The target is a B-like cyclin from Pentapetalae.

Target sequence: MIYTTIDTFYLTDQQLTNSPSRKDGIDEATETTLRIYGCDLIQESGILLRLPQAVIATAQVLFHRFYCKKSFAQFNVKKVAASCVWLASKLEENPRKARQVLIIFHRMECKRENLPMEYLDFYSKV

Starting nanobody, numbered sequentially along the chain: QVQLQESGGGLVQAGGSLRLSCAASGSIFSMGILGWYRQAPGKEREFVATITHFKTYLYADSVKGRFTISRDNAKNTVYLQMNSLKPEDTAVYYCAVFTFIWQSESGNIEYWGQGTQVTVSS

Predicted structure:
Amino acid sequence: MIYTTIDTFYLTDQQLTNSPSRKDGIDEATETTLRIYGCDLIQESGILLRLPQAVIATAQVLFHRFYCKKSFAQFNVKKVAASCVWLASKLEENPRKARQVLIIFHRMECKRENLPMEYLDFYSKV
Amino acid sequence: QVQLQESGGGLVQAGGSLRLSCAASGSIFSMGILGWYRQAPGKEREFVATITHFKTYLYADSVKGRFTISRDNAKNTVYLQMNSLKPEDTAVYYCAVFTFIWQSESGNIEYWGQGTQVTVSS
């Protein structure tokens, strides 16, 4: 059973043991860590975007559902997290533009990693 | 090249304490999520604790209240303080760093240490 900070989504032990990531060779402990990390990215970005907690929770559910169908070995956690935040904002009728979301993810990367903007300059290439 | 080196393992009596350390290269330490994992003989590796860059502390239920994860960014080191140790805590303990490059179209990058043995006797 995996719980997020907002604790709005449950995965069964069977879903965790039979996930596409497990079939790609990612062990359960690694998948758990990646799910925690993605939900953390969604939480922080949602706060910085001033999104309501309900929107953040929706994004985290979308994130978990995505990785029930797709593998962490094949889909970048940061890009999926950003997509979930953007999509959740639209679904909950509290939209943020894709550019706003990308800028926030870029700033989170630069601030936390203490790296120059051009080192993590992903918004200029998106 | 990323290198992760665990230390601090050993033999300890039940109820005792150990502090594990994991030193990592600065670039990977600052870009990833860091955590502790353990593997007992014949078992799958299991999650123990993680600390994110957001300073979120998450623990497996089996270690909550007994184990504390912390990090020292100046030393590029993550610690696991293990108190009230039980024989079921006996395992090889690994630290790991998971990182992601935004321009990558797929996958995480995983770096694992070689492990340090913790043995808790009754």
């Amino acid at each position: 059973m995996i719980y997020t900070t907002i604790d709005t989504f449950y995965l069964t032990d069977q879903q965790l043991t039979n996930s596409p990531s497990r079939k790609d060779g990612i062990d359960e402990a690694t998948e758990t860590t990646l799910r925690i990390y993605g939900c953390d990215l969604i939480q922080e970005s949602g706060i910085l975007l001033r999104l309501p907690q309900a929107v953040i929770a929706t994004a985290q559910v979308l994130f978990h559902r995505f990785y029930c169908k797709k593998s962490f070995a094949q889909f970048n956690v940061k890009k999926v997290a950003a997509s979930c935040v953007w999509l959740a904002s639209k679904l909950e009728e509290n939209p943020r533009k894709a550019r706003q979301v990308l800028i926030i993810f870029h700033r989170m990367e630069c601030k936390r990693e203490n790296l120059p903007m051009e080192y993590l300059d992903f918004y200029s290439k998106v | 090249q990323v290198q992760l080196q665990e230390s601090g393992g050993g033999l300890v009596q039940a109820g005792g304490s150990l502090r594990l350390s994991c030193a990592a290269s600065g670039s990977i330490f600052s870009m990833g999520i860091l955590g502790w994992y353990r593997q007992a003989p014949g078992k799958e590796r299991e999650f123990v604790a993680t600390i994110t860059h957001f300073k979120t502390y998450l623990y497996a239920d089996s270690v909550k209240g007994r184990f504390t994860i912390s990090r020292d960014n100046a030393k590029n080191t993550v610690y696991l303080q293990m108190n009230s140790l039980k024989p079921e805590d006996t395992a090889v303990y690994y630290c790991a760093v998971f990182t992601f490059i935004w321009q990558s179209e797929s996958g995480n990058i995983e770096y694992w240490g070689q492990g340090t043995q913790v043995t808790v006797s009754s």

All structures and changes in binding described here are computational predictions, not experimental observations.

The first candidate carries Q103->G in the nanobody's CDR3. The model cannot place the starting design reliably on the target, so Q103 has no known partners. The replacement is expected to reduce affinity. The placement stays uncertain, leaving no contacts to explain the loss.

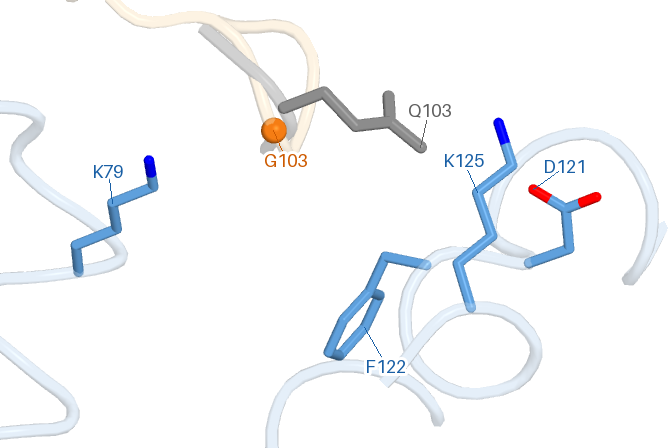
Q103->G near target K79, D121, F122 and K125, with the old side chain in gray, the new one in orange and target residues in blue. Dashes in these pictures mark polar contacts in a single prediction; only those that persist from model to model count as bonds in the text.

W102->F trims a large CDR3 aromatic whose contacts are likewise unknown. Affinity is expected to fall relative to the start. The smaller ring brings no dependable binding mode, so the cause is unclear.

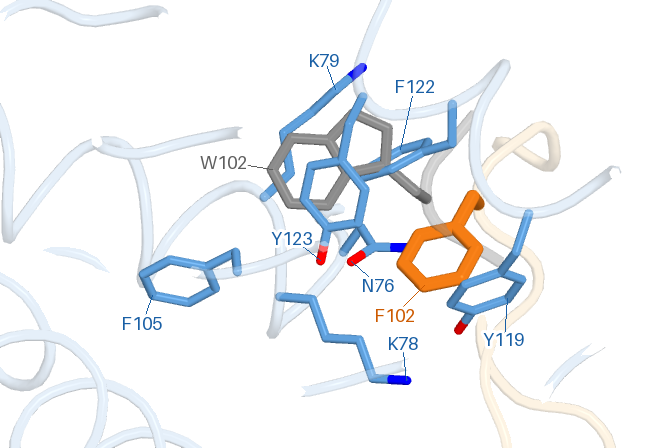
W102->F with nearby target residues, including K78, K79, F105 and F122.

E105->K reverses a charge in CDR3, again at a residue with no established partner. This is expected to reduce affinity. The complex remains too uncertain to blame any particular charge pairing.

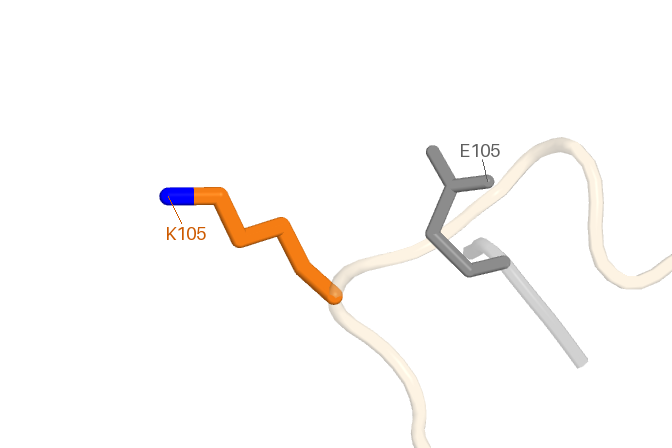
E105->K, with the old binder overlaid on the new pose and no target residue close enough to draw.

F98->S exchanges an aromatic early in CDR3, its contacts undefined, for a small polar residue. Lower affinity than the starting design's is predicted, and the nanobody still has no settled position.

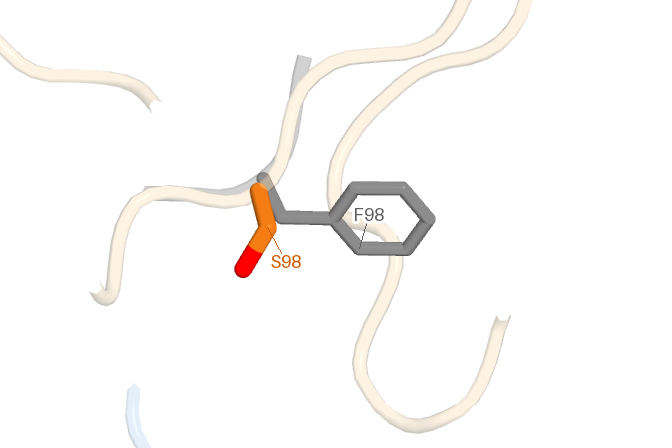
F98->S, with the old binder superimposed on the new pose and no target residue in drawing range.

W102->Y puts a phenol in place of the CDR3 tryptophan, still without assigned partners. The expected effect is reduced affinity. As with phenylalanine, no trustworthy interface emerges to show why.

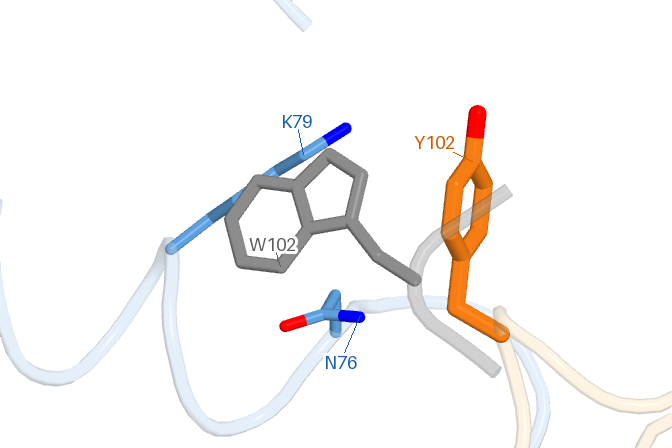
W102->Y near target N76 and K79, with the old binder overlaid on the new pose.

F100->G removes a CDR3 ring whose contacts cannot be read from the starting model. This candidate is expected to lose affinity. Its docking is also doubtful, though the loss of hydrophobic surface and a floppier loop are possible causes.

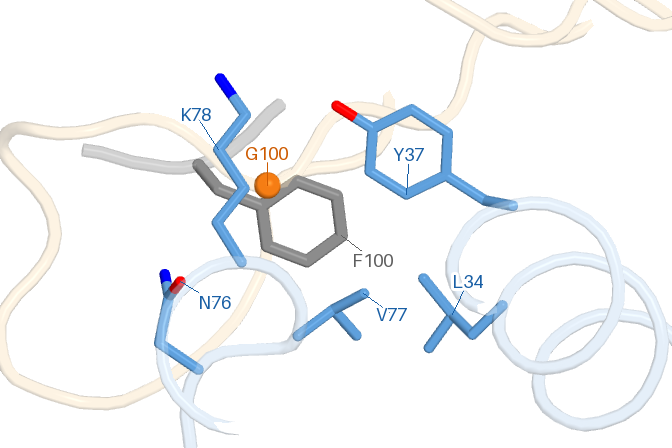
F100->G alongside target L34, Y37, N76, V77 and K78.

S104->P constrains the CDR3 backbone at a serine with no defined contacts. Affinity is expected to decline. Proline removes a backbone hydrogen-bond donor, but without a credible complex it is unclear whether that matters.

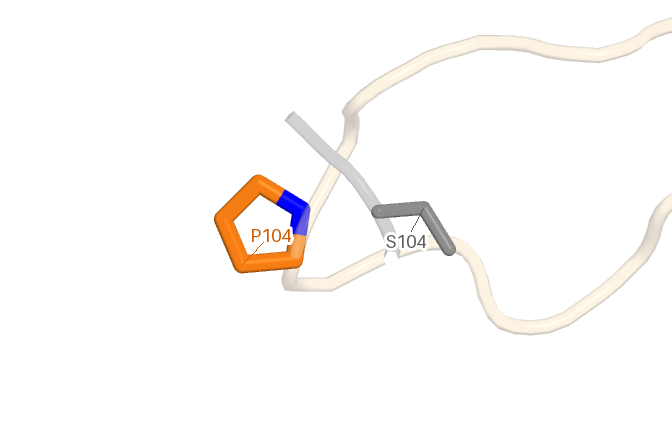
S104->P, with the old binder laid over the new pose and no target residue near enough to show.

G107->D adds an acidic side chain to CDR3, where the glycine's partners are unknown. The replacement is expected to reduce affinity, for reasons the unresolved interface cannot supply. The starting design remains the running best.

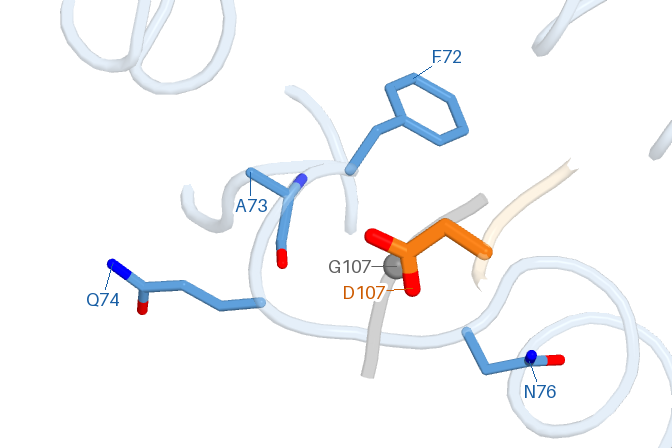
G107->D beside target F72, A73, Q74 and N76.

H53->S shrinks a CDR2 residue that also lacks reliable contacts. It is expected to enhance affinity greatly, and it becomes the running best. The nanobody now takes up a well-defined position, with S53 resting against target E113. Histidine may have been too bulky to let CDR2 settle against this helix.

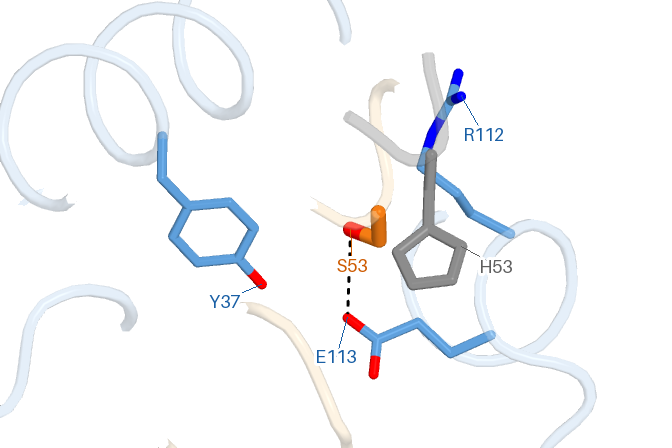
H53->S with target Y37, R112 and E113.

With S53 carried forward, F98->V replaces a CDR3 ring that lies against target T30. Affinity is expected to drop. Valine loses that contact and only grazes target L34, so it is probably too short to cover the same surface.

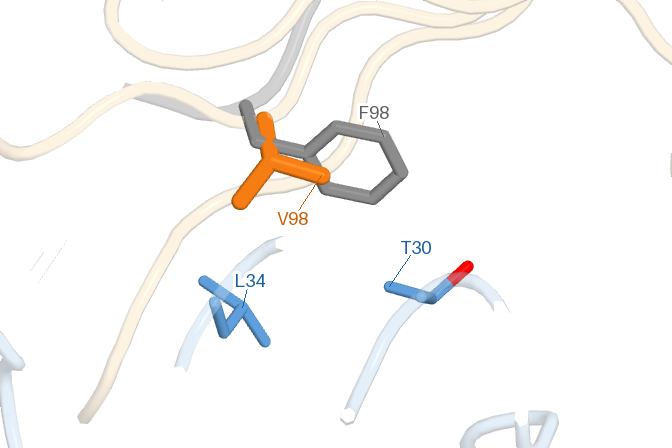
F98->V next to target T30 and L34.

S104->G alters a CDR3 residue whose backbone hydrogen-bonds to target K79. A large reduction in affinity is expected. The glycine keeps no stable contact and the nanobody shifts. Hydrogen bonds also disappear from binder W102 to target K79, binder G107 to target A73, and binder N108 to target F72. Since the serine bonded through its backbone, the likely problem is that glycine loosens the loop that presents all these groups.

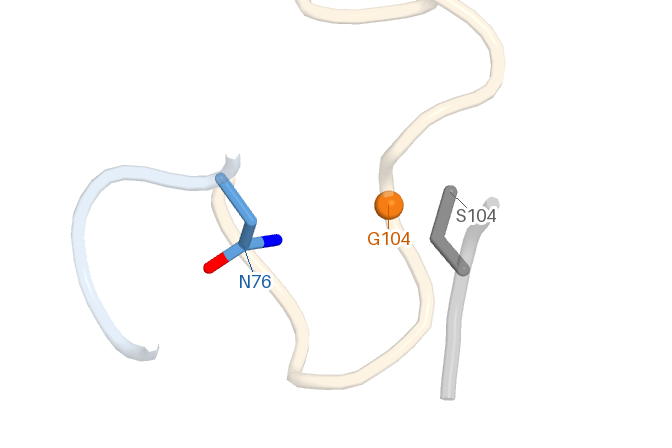
S104->G near target N76, with the old binder overlaid on the new pose.

I33->L swaps in an isomer at a CDR1 position nestled against target T33, L34 and Y37. This is expected to reduce affinity sharply. The model can no longer dock the nanobody with any certainty. Size and hydrophobicity are unchanged, which suggests that isoleucine's branching close to the backbone matters for the fit.

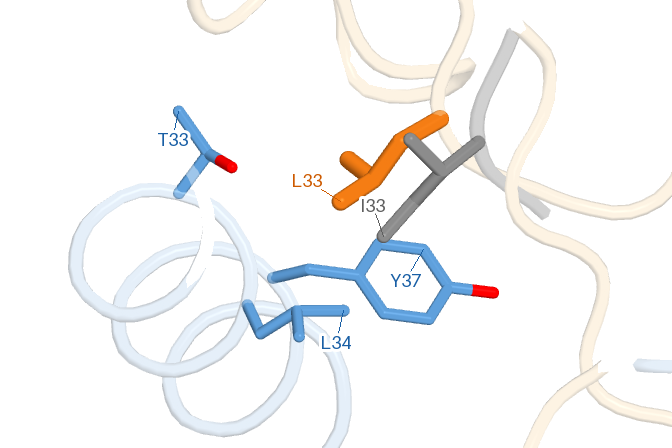
I33->L against target T33, L34 and Y37.

G32->D gives a side chain to a CDR1 residue that only brushes target Y37 and E113. The candidate is expected to enhance affinity and takes over as the running best. D32 leans on and hydrogen-bonds to target Y37, and forms a salt bridge with target K78. Binder F100 also gains a backbone hydrogen bond to that lysine. These additions apparently outweigh the nearby negative charge of target E113.

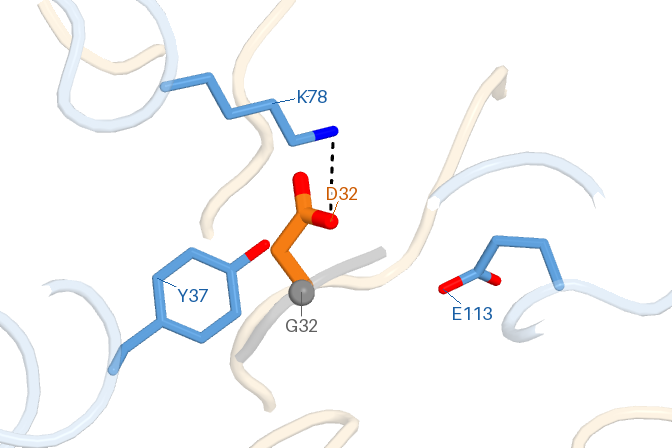
G32->D among target Y37, K78 and E113.

On the design with D32 and S53, S106->V changes a CDR3 residue in glancing contact with target Q74, F75 and N76. Affinity is expected to stay about the same, and serine is retained. Valine skims target A73, Q74 and N76 just as lightly, probably burying too little surface to matter.

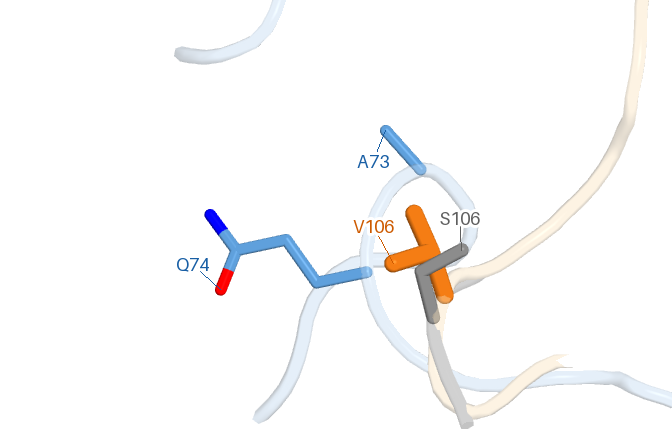
S106->V beside target A73 and Q74.

T50->I replaces a CDR2 threonine that both touches and hydrogen-bonds to target T33. The expected result is much lower affinity. Isoleucine keeps the packing but cannot make the hydrogen bond. Binder L58 also parts from target A29, and binder W102 from target A82. The missing hydroxyl and added bulk may together disturb how the nanobody sits.

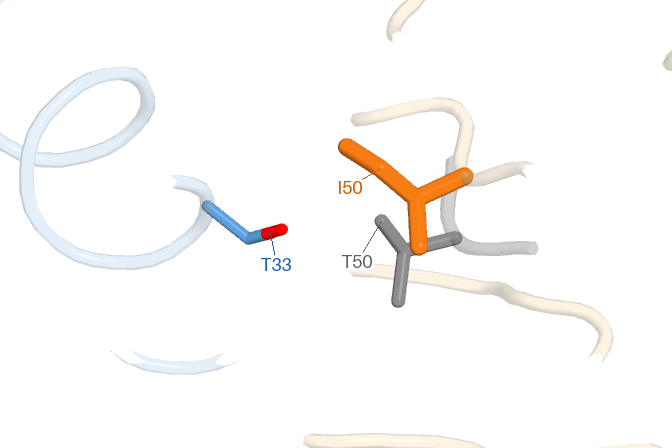
T50->I facing target T33.

W102->F is now tried with D32 and S53 in place. Here the CDR3 tryptophan lies against target K78, K79, A82, L102, F105 and F122, and its backbone hydrogen-bonds to target K79. The replacement is expected to enhance affinity, making this the running best. Phenylalanine keeps the packing except with target F122, and its backbone bonds to target E109 instead. Binder G107 and N108 gain hydrogen bonds to target N76, which N108 also presses against. The smaller ring may let CDR3 seat more closely. The same replacement was unfavorable in the starting design, so its benefit seems to depend on the interface built since.

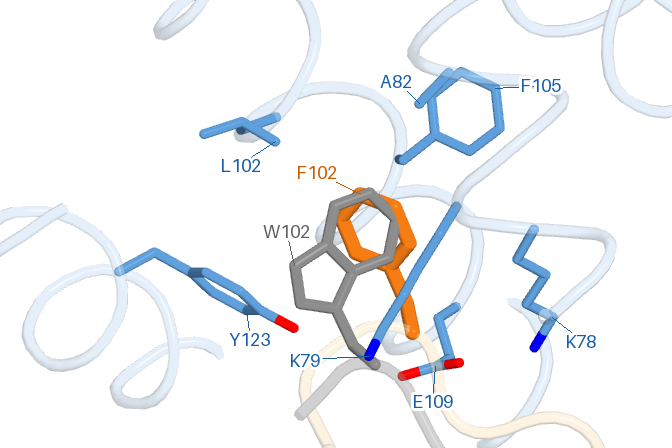
W102->F surrounded by target K78, K79, A82, L102, F105, E109 and Y123.

F102->L makes that CDR3 position aliphatic, replacing the ring that contacts target K78, K79, A82, L102 and F105. Little change in affinity is expected, so phenylalanine stays. The leucine loses target A82 and L102 but reaches target H106, and it keeps the backbone bond to target E109. The trade appears even, suggesting that this site accepts a medium-sized hydrophobe with or without a ring.

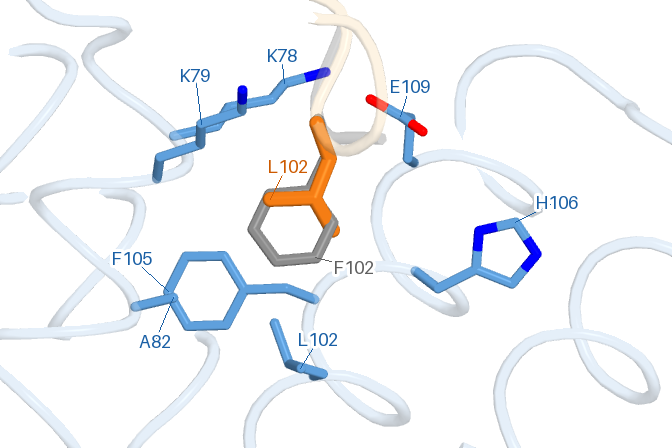
F102->L with target K78, K79, A82, L102, F105, H106 and E109.

F54->R introduces a positive charge in CDR2, where the ring spreads across target Y37, D40, L41, E44 and R112. It is expected to reduce affinity substantially. Arginine forms a salt bridge with target E44 and still touches target Y37 and D40, but loses L41 and R112. The hydrogen bonds from binder S53 to target R112, and from binder G107 and N108 to target N76, also go. Despite its acidic residues, this patch seems to value a flat hydrophobic ring over a complementary charge.

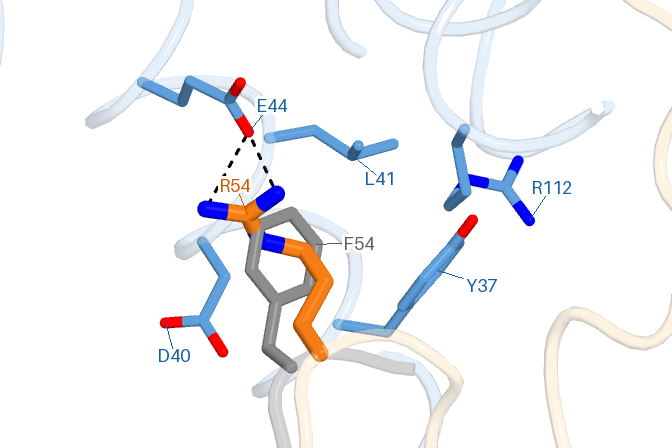
F54->R among target Y37, D40, L41, E44 and R112.

The overall best design carries G32->D + H53->S + W102->F. It has a confidently modelled interface and is expected to bind far more tightly than the start.

Final sequence: QVQLQESGGGLVQAGGSLRLSCAASGSIFSMDILGWYRQAPGKEREFVATITSFKTYLYADSVKGRFTISRDNAKNTVYLQMNSLKPEDTAVYYCAVFTFIFQSESGNIEYWGQGTQVTVSS

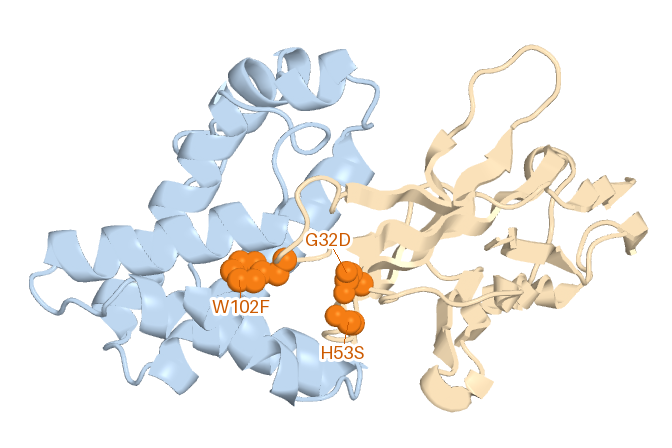
The final complex, with the target in pale blue, the binder in pale orange and the side chains that differ from the start as orange spheres.

The predictions favor a binder that covers the target helix running through A29 to E44 with closely fitted side chains. Binder I33 supplies a branched hydrophobe against target T33, L34 and Y37, binder T50 a hydroxyl for target T33, and binder F54 a ring between target Y37, L41 and R112. A small residue is preferred at binder position 53, beside target R112 and E113, and an aspartate at position 32 to link target Y37 and K78. Binder F29, S30, Y37, F47, T52, T56 and L58 add surrounding contacts, though their preferences are untested.

In CDR3, the predictions favor keeping binder F98 and F100, the latter against target L34, V77 and K78. Once the rest of the interface is in place, phenylalanine or leucine suits binder position 102, near target K78, K79 and F105. Binder I101, S104, G107 and N108 anchor the loop by hydrogen bonds to target F72, N76 and K79, largely involving backbone atoms, while binder position 106 accepts serine or valine.

The modelled results argue against glycine or proline at binder position 104, leucine at 33, isoleucine at 50, histidine at 53, and trading the ring at 54 for arginine, even though it offers a salt bridge.